The target is an IstB-like ATP-binding protein domain-containing protein from Bacillaceae.

Target sequence: MDQQTQLIQLCKDLRLPSIRKMVQDTSNFNHPNQAYEVLLQVLKQEKADRFIRAKQNRIRAANFPQKKLLDELVEEALPE

Starting nanobody, numbered sequentially along the chain: EVQLVESGGGLVQAGGSLRLSCVASGITFSDKPIAWYRQPPGNERDWVATIFFGDTYYADSVKGRFTVSRDNAKNTLYLQMNSLEPEDTATYYCWDLFTGIWGQGTLVTVSS

A model of the two together, with the target as the first chain:
Amino acid sequence: MDQQTQLIQLCKDLRLPSIRKMVQDTSNFNHPNQAYEVLLQVLKQEKADRFIRAKQNRIRAANFPQKKLLDELVEEALPE
Amino acid sequence: EVQLVESGGGLVQAGGSLRLSCVASGITFSDKPIAWYRQPPGNERDWVATIFFGDTYYADSVKGRFTVSRDNAKNTLYLQMNSLEPEDTATYYCWDLFTGIWGQGTLVTVSS
């Protein structure tokens, strides 16, 4: 039963503080265990995708701006 | 009140394609995390795919064959299923991550 702990660590690794705050408060979800299982799948795939993009960016080189972060999109979409 | 209604299920031959729909009321799908799940006969439900704020994520068993898309004007999430196999036979559900609401499901049967 450490899904929340795994998610918090993934959010730290991925620098997603808004998602981390959302996950820390279980009252954000009517069914937190199931929501956490989906979020684990999503963030594990995001971590793998970022690794691939970082390798490609090093090959291309240069100072390119980063695109908008996933965490910024979650913050915009948080419920009232 | 939030409701999700799946449709588009049916009988299809192996190798075929089918598109499922999930229509929402009481919630706007735009940029909300919605998942597709499936429950094979006599088994537990399995995660299939999620749309999460404009990005899509898939279980390994369906990668390259299934595609999630969204039509915000119709408040509808789609699951395009290609290269169907008998193991894809299941009742397919959409599920809203925040509310925890399930749809009633739509049955997909893939025959060889």

Every structure and binding outcome here comes from prediction, and none has been measured.

The first round makes two replacements in the binder, F to W at position 53 in CDR2 and G to L at position 100 in CDR3. The variant scores below the starting design, which remains the parent, the best design so far and the base for the next round. In the parent, F53 rests against target L70 and V74, while G100 only grazes target H31. The variant cannot be placed reliably on the target, so its contacts are unknown, and neither enlargement can be blamed alone.

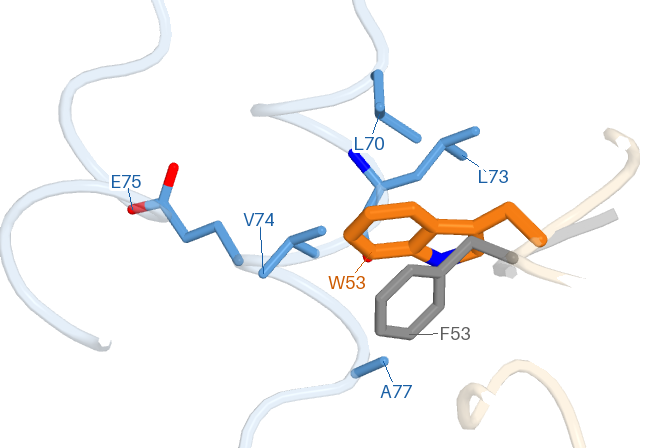
F to W at position 53, overlaid on the parent's pose near target L70 and V74, with the old side chain gray, the new one orange and target residues blue. In every panel, a dashed line is a polar contact in that particular model; the text follows the consensus of the predictions, so the two can differ.

The next round tries F to R at position 53 with G to N at position 100, and is predicted to bind worse than the parent. Again there is no trustworthy model of the complex. Arginine brings a charge to a spot where phenylalanine meets the hydrophobic target residues L70 and V74, and asparagine takes more room than glycine near target H31. Either could be responsible.

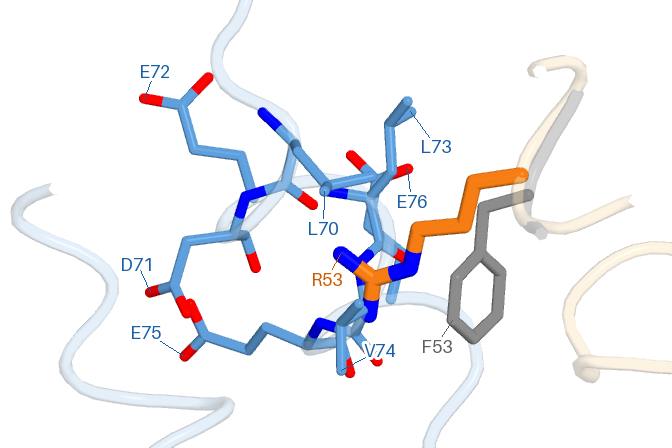
F to R at position 53, overlaid on the parent's pose beside the target stretch from L70 to E76.

Round three, W to Q at position 95 in CDR3, is expected to hurt. The parent's tryptophan lies against Q34, A35 and V38 on a target helix, whereas the glutamine variant finds no dependable pose. A reasonable inference is that this patch wants a broad, mostly nonpolar surface, which a slim polar side chain cannot supply. W95 stays.

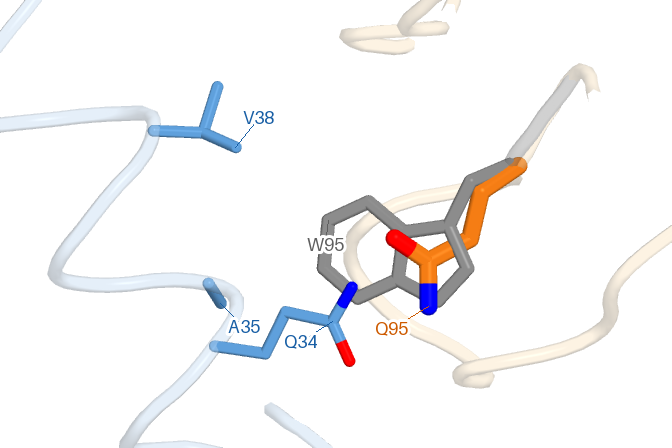
W to Q at position 95, overlaid on the parent's pose with target Q34, A35 and V38.

Round four pairs F to M at position 98 with G to D at position 100, both in CDR3. This design scores above the parent and takes its place. M98 keeps the phenylalanine's contacts with target M22 and F29 and its backbone-to-backbone hydrogen bond with N30, and the flexible side chain also reaches target N28. D100 lies against target H31 and hydrogen bonds to both H31 and Q34, which glycine has no side chain to do.

The whole binder also shifts. Its F53 gains target S18 and I19, its framework W47 moves from target Q41 to V42, and its Y37 and T50 leave target V38. With two replacements and a new pose, the gain cannot be assigned to any one contact.

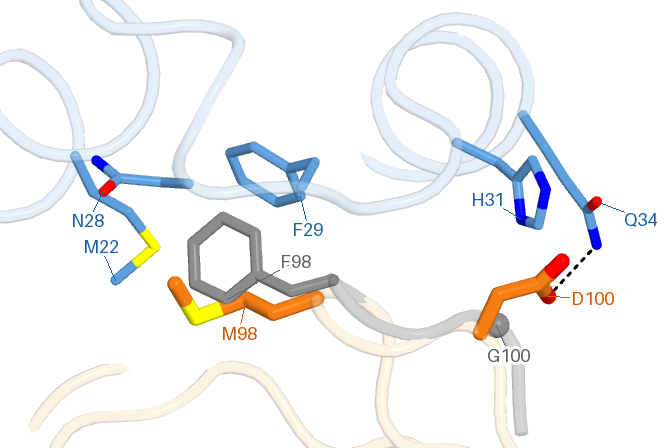
F to M at position 98 and G to D at position 100, with the old binder overlaid on the new pose near target M22, N28, F29, H31 and Q34.

In round five, F to K at position 52 in CDR2 is predicted to be severely damaging and is dropped. F52 covers target I19 and L39, a hydrophobic patch formed by two helices, and the lysine variant has no reliable placement. Burying a charge without a partner costs its interactions with water, which probably explains the size of the loss.

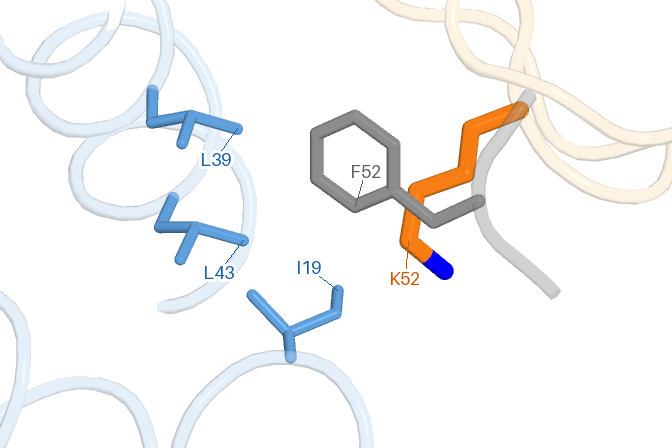
F to K at position 52, with target I19, L39 and L43.

Round six reverses a charge in CDR2, with D to R at position 55. The result is expected to be a stronger binder and becomes the parent. Aspartate hardly reaches target L16, but the longer arginine settles against it. Arginine also comes close to target R50, a like charge that would ordinarily be unfavorable. The added packing may outweigh that repulsion, so one nearby charge is a poor guide on its own.

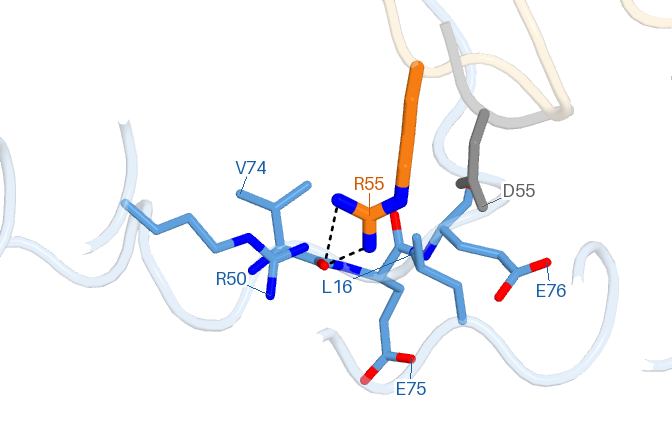
D to R at position 55, with target L16 and R50 among the residues drawn.

Round seven combines G to L at position 54 in CDR2 with L to F at position 97 in CDR3. It scores far below the parent, and neither replacement is kept. Position 54 has no consistent target contact before or after. F97 retains the leucine's contacts with target V38 and L39 and adds A35. Elsewhere, binder P33 and T50 gain packing, while binder F53 loses target M22 and binder K63 loses a salt bridge to target D49. These exchanges do not clearly explain so large a drop. The loop may need glycine's backbone freedom, or the ring may fit poorly.

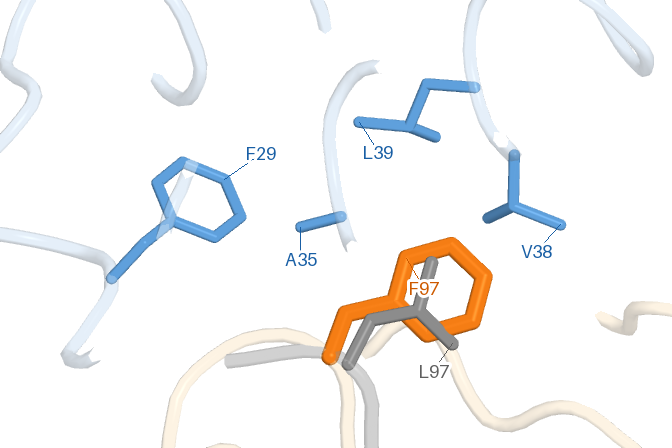
L to F at position 97, with target F29, A35, V38 and L39.

Round eight joins L to F at position 97 to a different CDR2 replacement, Y to W at position 58. The pair is predicted to bind worse, so the parent stands. Position 58 hydrogen bonds to target Q45 through its backbone with either side chain, and F97 again adds target A35. The pose shifts, bringing gains along the target helix from V38 to V42 but taking binder F53 off target S18 and binder R55 off target L16. Two losses sharing F97 cast suspicion on it, although neither tests it alone.

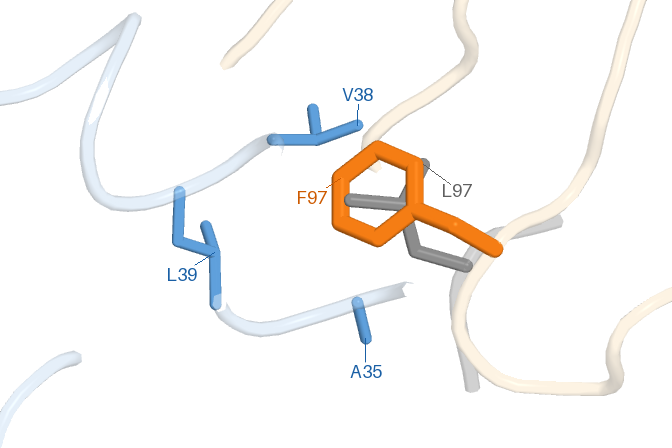
L to F at position 97, beside target A35, V38 and L39.

In round nine, D to L at position 100 is expected to give a much weaker binder and is discarded. The parent's aspartate touches target H31 and hydrogen bonds to it, while the leucine variant yields no credible complex. Leucine's side chain cannot make that bond, and its branched hydrocarbon bulk may also be hard to accommodate at this polar spot.

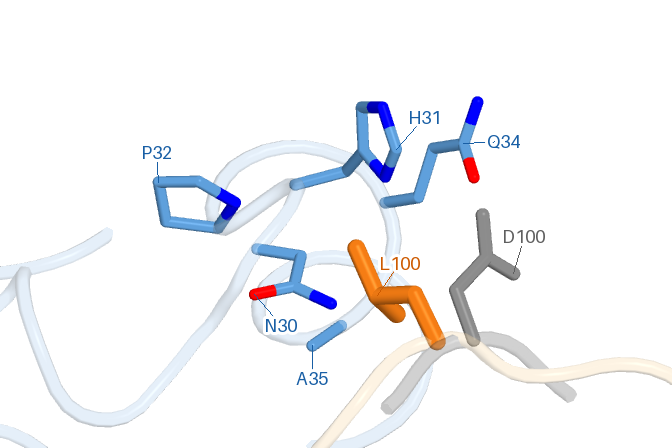
D to L at position 100, with target N30, H31, P32, Q34 and A35.

Round ten makes the replacement F to L at position 52. It is predicted to be advantageous and is carried forward. Leucine meets the same target residues that phenylalanine does in the parent, namely I19, M22 and L39. Around it, binder P33 gains target M22, binder T50 gains V42 and binder Y57 gains Q45, although the binder's W47 and K63 lose their contacts with target V42 and D49. Taken with the lysine result, this suggests that the site needs a hydrophobic residue, and that a smaller one lets its neighbors settle closer.

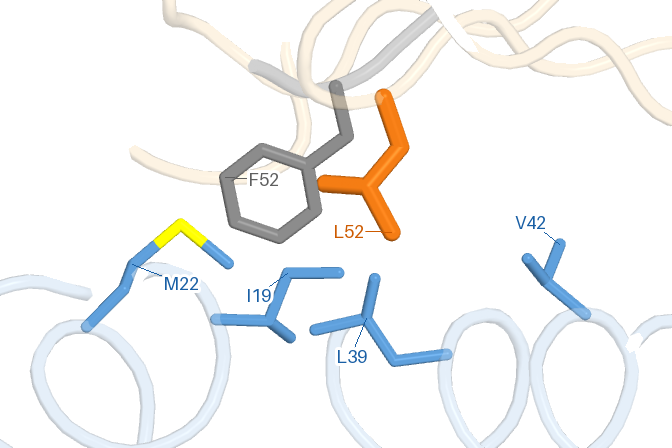
F to L at position 52, with target I19, M22, L39 and V42.

Round eleven introduces R to I at position 55 and T to N at position 99 in CDR3. Together they are expected to hurt, and both are left behind. N99 preserves the backbone hydrogen bond to target N30. I55 escapes the like charge of target R50, but gives up L16 and merely brushes E46. The visible loss is therefore at position 55, though a cost from N99 cannot be excluded.

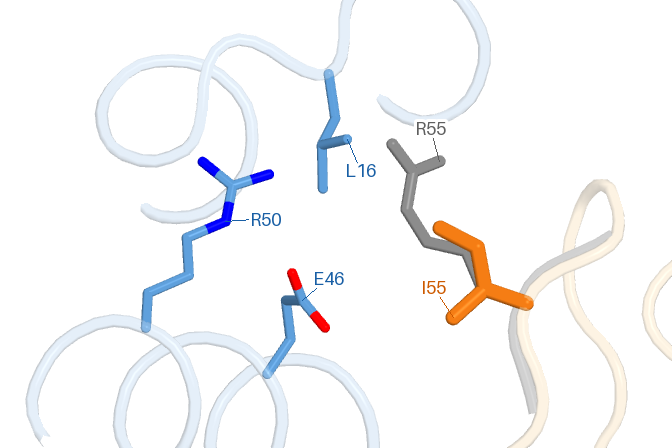
R to I at position 55, with target L16, E46 and R50.

With Y to W at position 57 in CDR2, round twelve is predicted to bind better and supplies a new parent. Like tyrosine, tryptophan lies along target V42, Q45 and E46 and hydrogen bonds to E46. It adds a hydrogen bond to the backbone of V42. Binder W47 also regains target V42, while binder L52 and F53 lose target L39 and M22, respectively. The wider ring and the extra bond plausibly give a better grip on this helix.

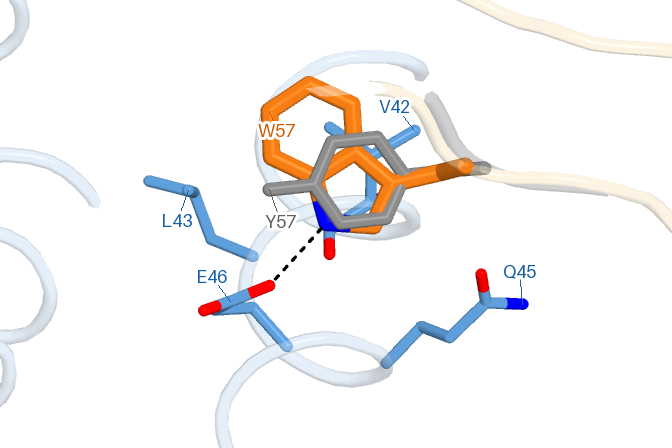
Y to W at position 57, with target V42, L43, Q45 and E46.

Round thirteen restores a starting residue, with D to G at position 100. It is predicted to be tolerated, scoring about level with the parent, which keeps D100. Glycine loses the hydrogen bond to target H31 and only skims that residue, while binder F53 recovers target M22. The bond thus seems to add little on balance, and leucine's earlier loss more likely reflects its bulk or nonpolar character. The result also hints that M98 matters in round four, though the surrounding design has since changed.

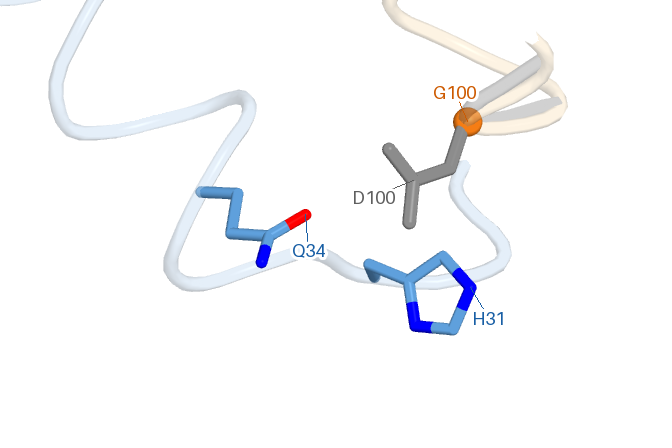
D to G at position 100, with target H31 and Q34.

Round fourteen makes P to M at position 33 in CDR1 and T to W at position 50 in CDR2. The variant is predicted to bind far worse and is set aside. Both new side chains touch more of the target: M33 adds target F29 and L39 to M22, and W50 adds target V38 to V42. Despite further gains elsewhere, binder L52 loses target M22, and binder W57 loses both its packing on target Q45 and its bond to the V42 backbone. The added bulk may displace well-seated neighbors, and removing proline may loosen CDR1.

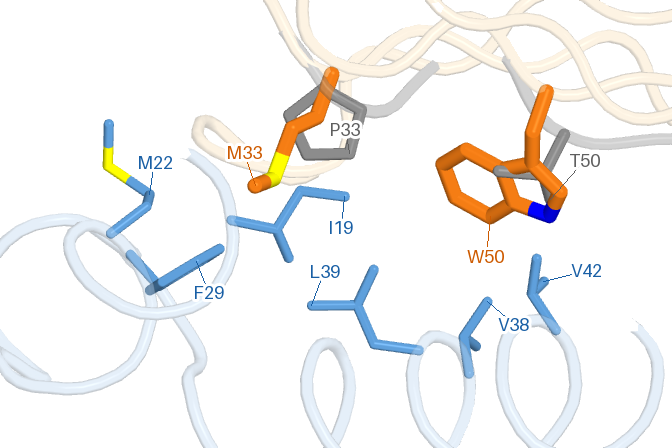
P to M at position 33 and T to W at position 50, with target M22, F29, V38, L39 and V42.

In round fifteen, D to E at position 100 scores far below the parent, so aspartate stays. Glutamate keeps the charge and still touches target H31, but no longer hydrogen bonds to it. That loss alone is an unlikely explanation, since glycine also lacks the bond and is tolerated. A size limit fits the variants better, with glycine and aspartate accommodated and the larger glutamate and leucine not.

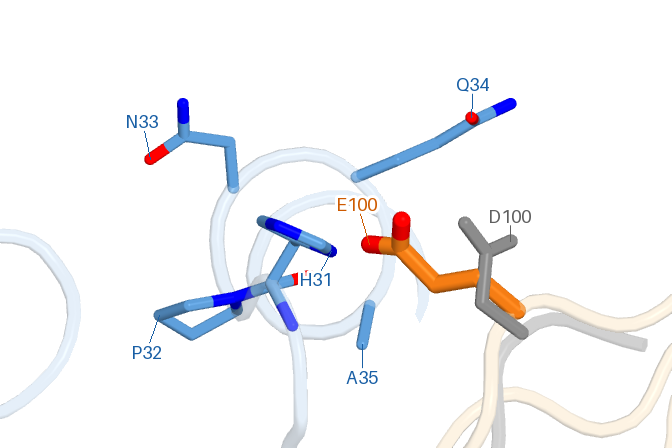
D to E at position 100, with the target stretch from H31 to A35.

Round sixteen couples F to I at position 29 in the binder's CDR1 with F to L at position 53. Predicted binding is essentially unchanged, and the parent is retained. Binder position 29 makes no lasting target contact with either residue. L53 keeps target S18 but loses I19, which suggests that the full reach of the phenylalanine ring is dispensable here.

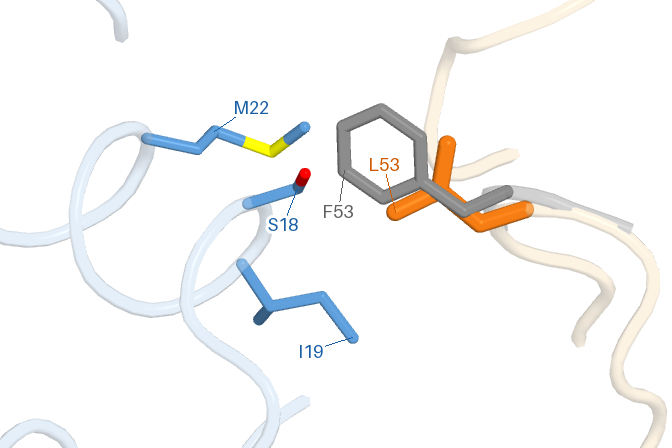
F to L at position 53, with target S18, I19 and M22.

Round seventeen tests P to M at position 33 with R to V at position 55. This is expected to be a far weaker binder and is not adopted. M33 spreads from target M22 onto I19, F29 and L39. V55 has no stable contact, giving up both the packing on target L16 and the salt bridge to target E46 that arginine makes in this parent. As in the other M33 variant, binder L52 trades target M22 for L39, and binder W57 loses its bond to the target V42 backbone. The repeated pattern suggests crowding by methionine, but its cost cannot be separated from that of losing arginine.

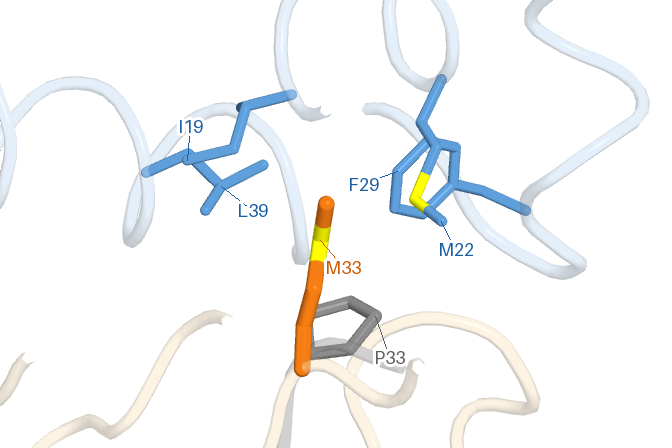
P to M at position 33, with target I19, M22, F29 and L39.

The best design overall is the parent from round twelve, which scores far above the start and has a confidently predicted interface. It carries F to L at position 52, D to R at position 55, Y to W at position 57, F to M at position 98 and G to D at position 100.

Final sequence: EVQLVESGGGLVQAGGSLRLSCVASGITFSDKPIAWYRQPPGNERDWVATILFGRTWYADSVKGRFTVSRDNAKNTLYLQMNSLEPEDTATYYCWDLMTDIWGQGTLVTVSS

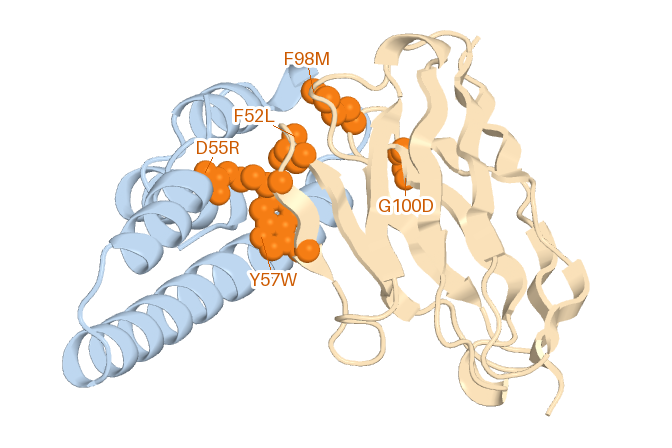
The whole final complex, with the target pale blue, the binder pale orange and the side chains that differ from the start as orange spheres.

Against this target, the predictions favor an interface carried by CDR2 and CDR3. In CDR2 they favor a medium-sized hydrophobic residue at position 52, against target I19 and M22, and a long arginine at 55 that reaches target L16 and E46. Tryptophan at 57 supplies both packing and hydrogen bonds along target V42 to E46, while position 53 appears to accept either phenylalanine or leucine.

In CDR3 they favor keeping tryptophan at 95 and leucine at 97 on the target helix from Q34 to L39. Methionine at 98 suits target M22, N28 and F29, the backbone at 98 and 99 bonds to target N30, and position 100 does best with aspartate or glycine beside target H31.

The clearest things to avoid are lysine at 52, glutamine at 95, and leucine or glutamate at 100. Extra bulk at 33, 50, 54 or 97 and short branched residues at 55 also look unfavorable, though that evidence comes only from paired replacements. Several of the poorest designs have new side chains that touch more of the target, so the predictions seem to reward residues that fit without unseating their neighbors.